Client: How does a binder cover a helical surface where leucines and aromatic rings lie among charged side chains? My target is the core-binding domain of the tyrosine recombinase XerC from Herpetosiphon aurantiacus.

Target: MQQQLEQFLAYLTVERGLTGNTIAAYRTDLDQFVNFIVERNTGSWSNVSRDDLLAFLLFLKEKRYATSTIARRTAAIKSFFEYLQ

Starting 93-residue minibinder: SPKQKKQKEHYRELRRALMDEIIALMPPDKQEVLKLIKEAEEEDPDDDDYLQDLGELYMEIINTPQDEFEDAVDDLKKKLEAIKAKNKAKKAQ

A model of the two together, with the target as the first chain:
């Protein structure tokens, strides 16, 4: 599952031409998500459910992240699933 | 294949749920523009480049400071129309 994150970040750099700062932000936003999903033992990205996503968003809210941070991380996750399709 | 079609539909449902969460987190003025982007995604929900173009735009909206957003709205809407036009031209040939 971590391999697909590295492939996505490479895609954003090579194919989309995003800057190093933007890629670092995506990595920060997605590393925590990947770790959270791996701990739920889904085995594959195709097995991730809507409930898994909502559980992660609740986890961020319980950590008292700023609303803008939660929105950016949600957007990064959405872009990751756009890439995975 | 039926398996690939079901998987694409599953990812599409996840992305819709995530877009709804993004919209719900934003103030009303940003929600208005984000809803236009949500509608635009449905015009071609399986095209990776189109969806990533829209993604960079809603990320720009999320990151625009609230005190600058009123002045940015027209430009952001123009960017949305340009993305839609680019995709339509690509599909015409």
């Amino acid at each position: 599952m971590q391999q697909q994150l590295e492939q996505f970040l490479a895609y954003l750099t090579v194919e989309r031409g995003l800057t190093g700062n933007t890629i670092a932000a995506y990595r920060t936003d997605l590393d925590q998500f990947v770790n959270f999903i791996v701990e739920r033992n889904t085995g594959s990205w195709s097995n991730v459910s809507r409930d898994d996503l909502l559980a992660f968003l609740l986890f961020l809210k319980e950590k008292r992240y700023a609303t803008s941070t939660i929105a950016r991380r949600t957007a990064a996750i959405k872009s990751f699933f756009e890439y995975l399709q | 294949s039926p398996k690939q079609k079901k998987q694409k539909e599953h990812y599409r449902e996840l992305r819709r749920a995530l877009m709804d969460e993004i919209i719900a987190l934003m103030p009303p003025d940003k929600q208005e523009v984000l809803k236009l982007i949500k509608e635009a995604e449905e015009e071609d929900p399986d095209d990776d480049d189109y969806l990533q173009d829209l993604g960079e735009l809603y990320m720009e909206i999320i990151n625009t400071p609230q005190d600058e957003f009123e002045d940015a709205v027209d430009d952001l809407k123009k960017k949305l129309e340009a993305i839609k036009a680019k995709n339509k031209a690509k599909k015409a040939q």

Consultant: It has to bury the oily parts without stranding the charges. Every structure and change in binding here is a prediction, not a measurement. Each mutant is compared with the template, the best design so far.

Client: Binder Tyr11 touches target Trp45, Ser46, Phe81, Leu84 and Gln85. Binder Arg15 meets target Lys78, Phe81, Glu82 and Gln85, and binder Gln52 meets the target's own Tyr11, Arg16 and Ser79. Does Y11D/R15Q/Q52E lose or gain affinity?

Consultant: It loses a great deal of predicted affinity, and no reliable bound arrangement emerges. Putting a carboxylate on a hydrophobic patch may be costly, but the three mutations cannot be separated.

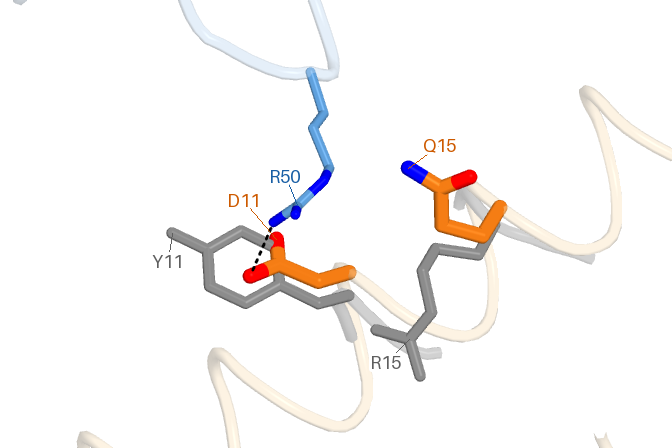
Y11D and R15Q near target Arg50, with the old binder overlaid on the new pose, old side chains gray, new ones orange and target residues blue. Dashes in these pictures mark polar contacts in a single prediction; the discussion ignores those that don't recur across predictions.

Client: Ala17, in binder helix 1, touches target Arg50. Is binding worse or better with A17F?

Consultant: Better, as modelled, so this becomes the template. The ring keeps that contact and reaches target Leu53, Leu54 and Leu57, while binder Glu21 leaves Leu54. It probably buries a leucine patch that alanine is too short to cover.

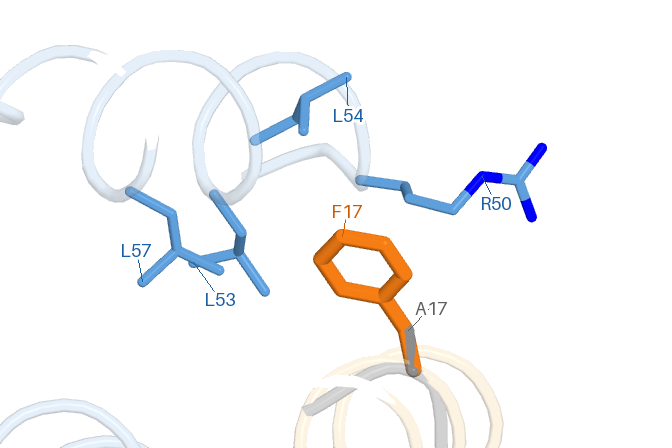
A17F with target Arg50, Leu53, Leu54 and Leu57.

Client: Binder Met19 rests against target Lys78. Could M19D boost binding?

Consultant: No, predicted binding stays about level, and the template stands. Aspartate forms a salt bridge with that lysine, but binder Arg15 and Tyr58 each lose a hydrogen bond, perhaps cancelling the benefit.

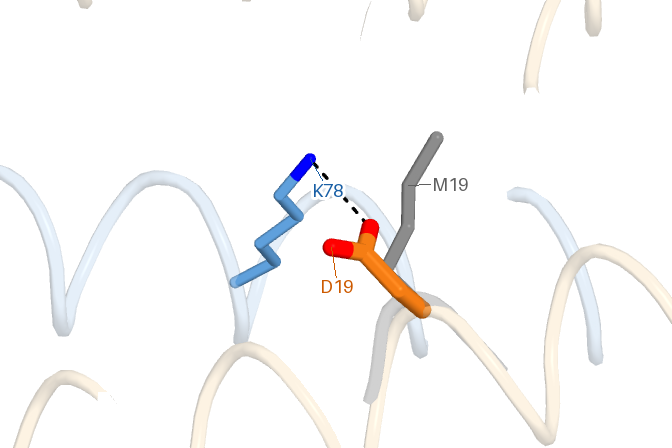
M19D with target Lys78.

Client: Ile62, in binder helix 3, contacts target Ala71. Does I62M gain or lose affinity?

Consultant: It loses affinity in the prediction. Methionine touches the same alanine, so the contacts do not explain the drop.

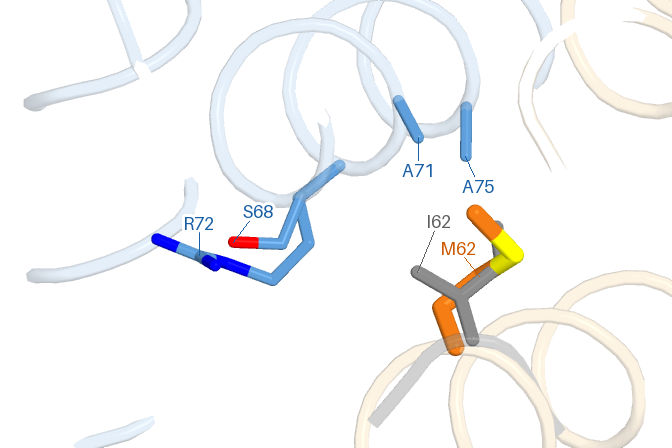
I62M with target Ser68, Ala71, Arg72 and Ala75.

Client: Binder Gln52 lies against target Tyr11 and Arg16. Is binding worse or better with Q52K?

Consultant: Predicted binding is worse. Lysine keeps both contacts and hydrogen-bonds to the tyrosine, but its positive charge may sit poorly beside the arginine.

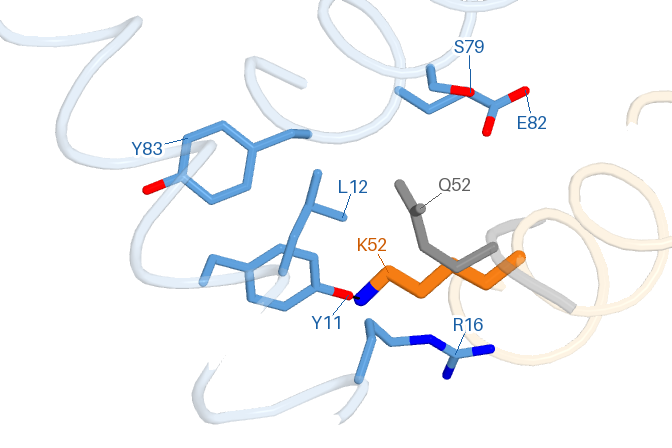
Q52K with target Tyr11, Arg16 and their neighbours.

Client: Binder His10 hydrogen-bonds to the backbone of target Val48, while binder Glu21 touches target Leu57, and binder Met59 covers target Tyr26 and Ala75. Could H10Y/E21V/M59E strengthen binding?

Consultant: No, it is expected to weaken binding greatly. The new tyrosine bonds to the target backbone at Val48 and Ser49, valine adds target Thr74, and glutamate bonds to target Tyr26 and Ser79. However, binder Gln7 and Tyr11 lose packing. Burying glutamate may cost more than its bonds repay, though no mutation is isolated.

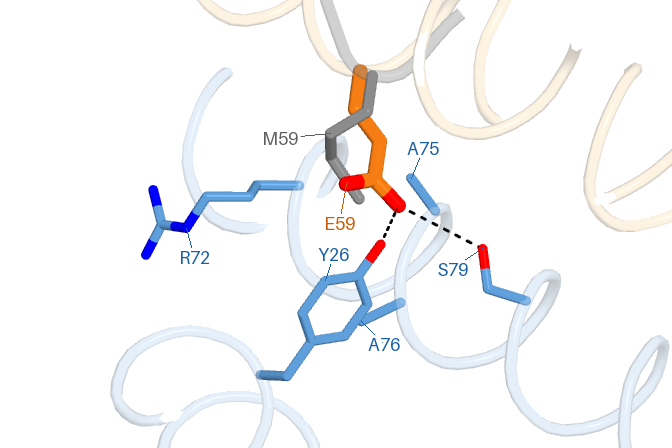
M59E with target Tyr26, Arg72, Ala75, Ala76 and Ser79.

Client: Binder Phe17 covers target Arg50 and the leucine patch, binder Glu21 touches target Leu57, and binder Glu41 pairs with target Lys78 near target Glu82. Does F17E/E21W/E41Q lose or gain affinity?

Consultant: It loses slightly, by prediction. The new glutamate forms a salt bridge with Arg50, glutamine hydrogen-bonds to Lys78, and tryptophan takes over the phenylalanine's contacts. That replacement cover may be why the loss is small.

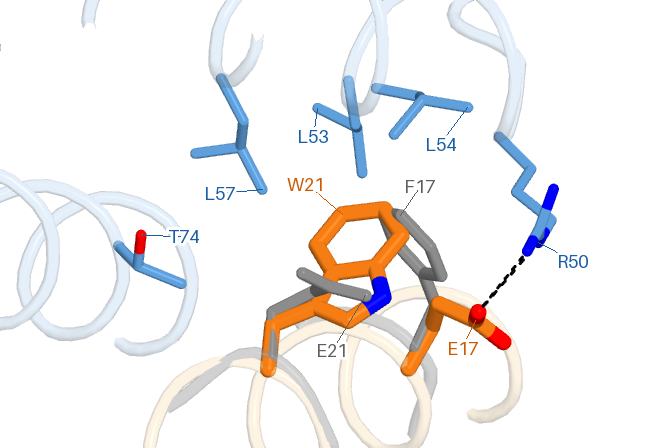
E21W and F17E with target Arg50, Leu53, Leu54, Leu57 and Thr74.

Client: Is binding worse or better with E21F alone, replacing the glutamate beside target Leu57?

Consultant: Neither; computed binding is about unchanged, so the template stays. The ring adds target Thr74, but binder Tyr58 loses contacts. With binder Phe17 already on the leucines, another ring may have little to add.

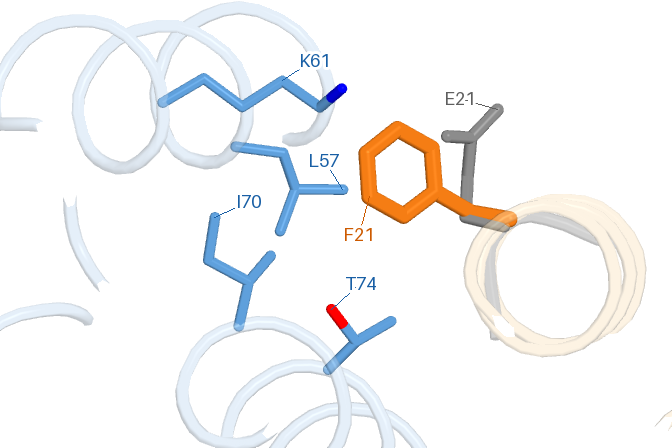
E21F with target Leu57, Lys61, Ile70 and Thr74.

Client: Binder Tyr11 spans the target patch from Trp45 to Gln85 and hydrogen-bonds to the backbone of target Ser46. Could Y11L boost binding?

Consultant: No, it reduces predicted binding. Leucine retains only target Phe81 and Gln85, and binder Arg15 loses contacts too. Hydrophobicity alone apparently cannot replace the ring's reach and its hydroxyl.

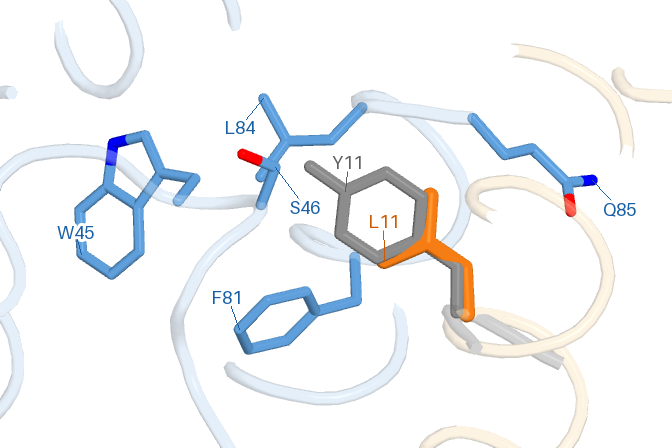
Y11L with target Trp45, Ser46, Phe81, Leu84 and Gln85.

Client: Back at binder Gln52, against target Tyr11 and Arg16, does Q52M lose or gain affinity?

Consultant: It gains predicted affinity and joins A17F in the template. Methionine touches the same two residues, and binder Ile62 picks up target Arg72. An uncharged, flexible chain may suit the ring and the arginine's stem, though the contacts say little.

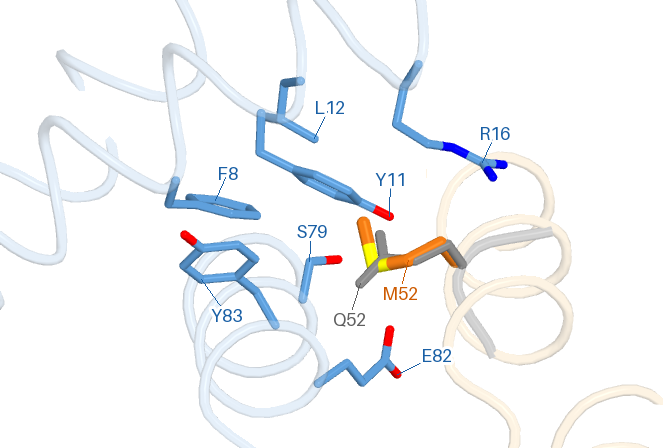
Q52M with target Phe8, Tyr11, Arg16 and their neighbours.

Client: Binder Tyr11 still holds its patch, including target Trp45 and Ser46. Is binding worse or better with Y11I?

Consultant: Worse, as computed. Isoleucine meets target Phe81, Leu84 and Gln85 but misses Trp45 and Ser46. Like leucine, it is probably too short, and its side chain cannot hydrogen-bond.

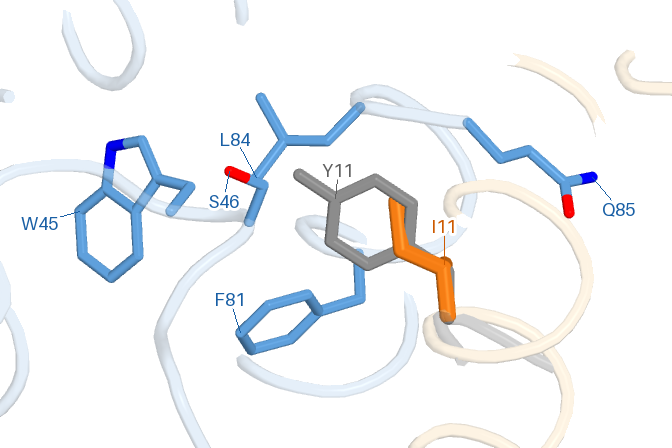
Y11I with target Trp45, Ser46, Phe81, Leu84 and Gln85.

Client: Binder Tyr58 touches target Ala75 and Lys78 and bonds to target Ser79 and Glu82. Binder Lys79, in helix 4, has no lasting target contact. Could changing both along with binder Tyr11, as Y11L/Y58F/K79I, improve binding?

Consultant: No, modelled binding falls. Leucine again misses target Trp45 and Ser46, phenylalanine keeps only target Lys78, and isoleucine stays off the interface. Y11L is unfavorable alone, so the cost of removing the hydroxyl at binder position 58 is uncertain.

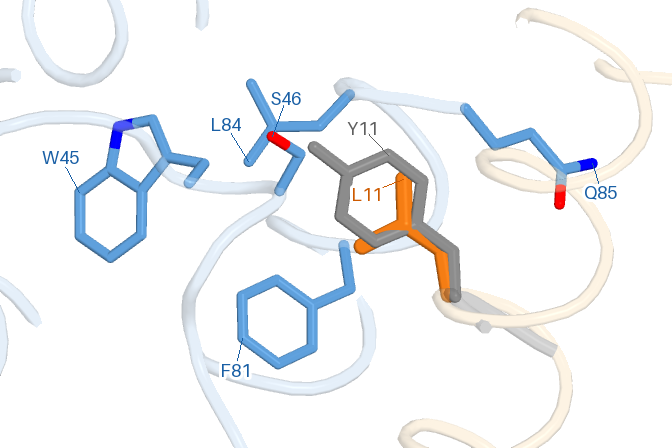
Y11L in this triple mutant, with target Trp45, Ser46, Phe81, Leu84 and Gln85.

Client: Binder Leu18 sits among target Leu53, Thr74, Ile77 and Lys78, with binder Tyr11 and Glu21 placed as before. Does Y11I/L18M/E21M gain or lose affinity?

Consultant: It is predicted to lose affinity. Binder Met18 adds target Phe81 and binder Met21 stays on target Leu57, but isoleucine holds only target Phe81 and Gln85. The missing tyrosine could account for the loss.

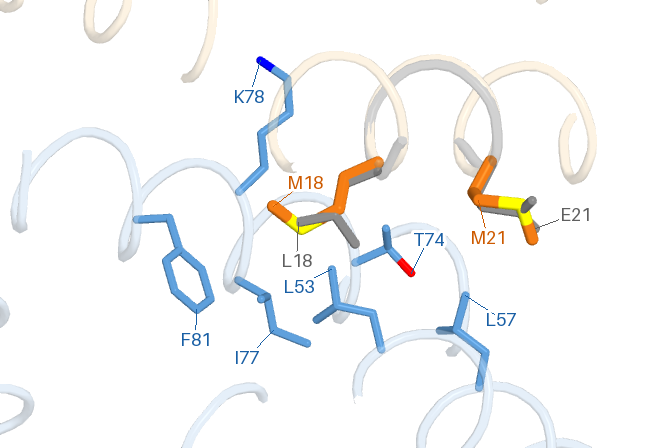
L18M and E21M with target Leu53, Leu57, Thr74, Ile77, Lys78 and Phe81.

Client: In binder helix 3, Asp48 hydrogen-bonds to target Gln85, Met52 lies on target Tyr11 and Arg16, and Gly55 only grazes target Ser79 and Glu82. Is binding worse or better with D48L/M52Q/G55S?

Consultant: Better in the prediction, making this the template. Leucine settles against target Tyr11 and Tyr83. Glutamine keeps methionine's contacts and hydrogen-bonds to target Ser79 and Glu82, and serine also bonds to Glu82. Added burial beside a polar network plausibly helps, but the credit belongs to the set.

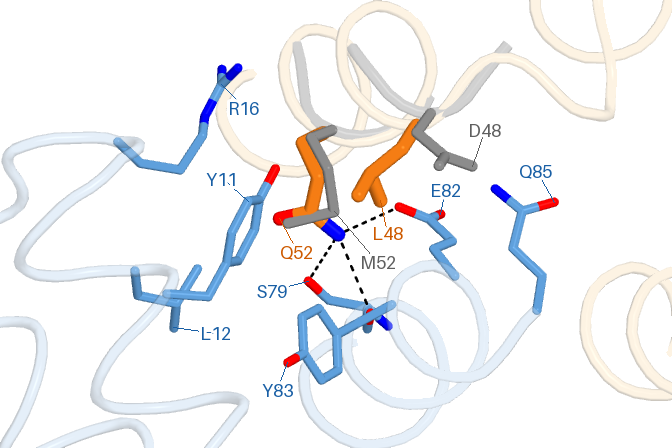
M52Q and D48L with target Tyr11, Arg16, Ser79, Glu82, Tyr83 and Gln85.

Client: Which design ranks best overall?

Consultant: That one, with far better predicted binding than the start. It carries A17F/D48L/G55S, with binder position 52 back to glutamine.

Its sequence: SPKQKKQKEHYRELRRFLMDEIIALMPPDKQEVLKLIKEAEEEDPDDLDYLQDLSELYMEIINTPQDEFEDAVDDLKKKLEAIKAKNKAKKAQ

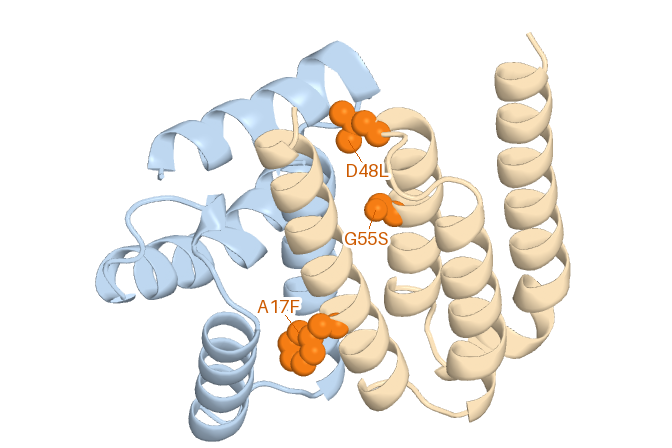
The final complex, with the target pale blue, the binder pale orange and side chains that differ from the start as orange spheres.

Client: What does this target want from a binder?

Consultant: On binder helix 1, the predictions favor Tyr11 for its reach and backbone hydrogen bond, and Phe17 over the target's leucines. Binder Leu14, Leu18, Ile22 and Leu25 complete that hydrophobic face, while positions 19 and 21 tolerate some change.

On binder helix 3, they favor Leu48 together with polar Gln52 and Ser55, although methionine beats glutamine at 52 alongside Asp48 and Gly55. The best design also keeps Tyr58, Met59 and Ile62, with Asp49, Asp53 and Glu56 around target Arg16.

In the binder, they disfavor leucine or isoleucine at 11, lysine at 52 and methionine at 62. Acids at 11, 52 and 59 are suspect too, though they appear only in combined mutants.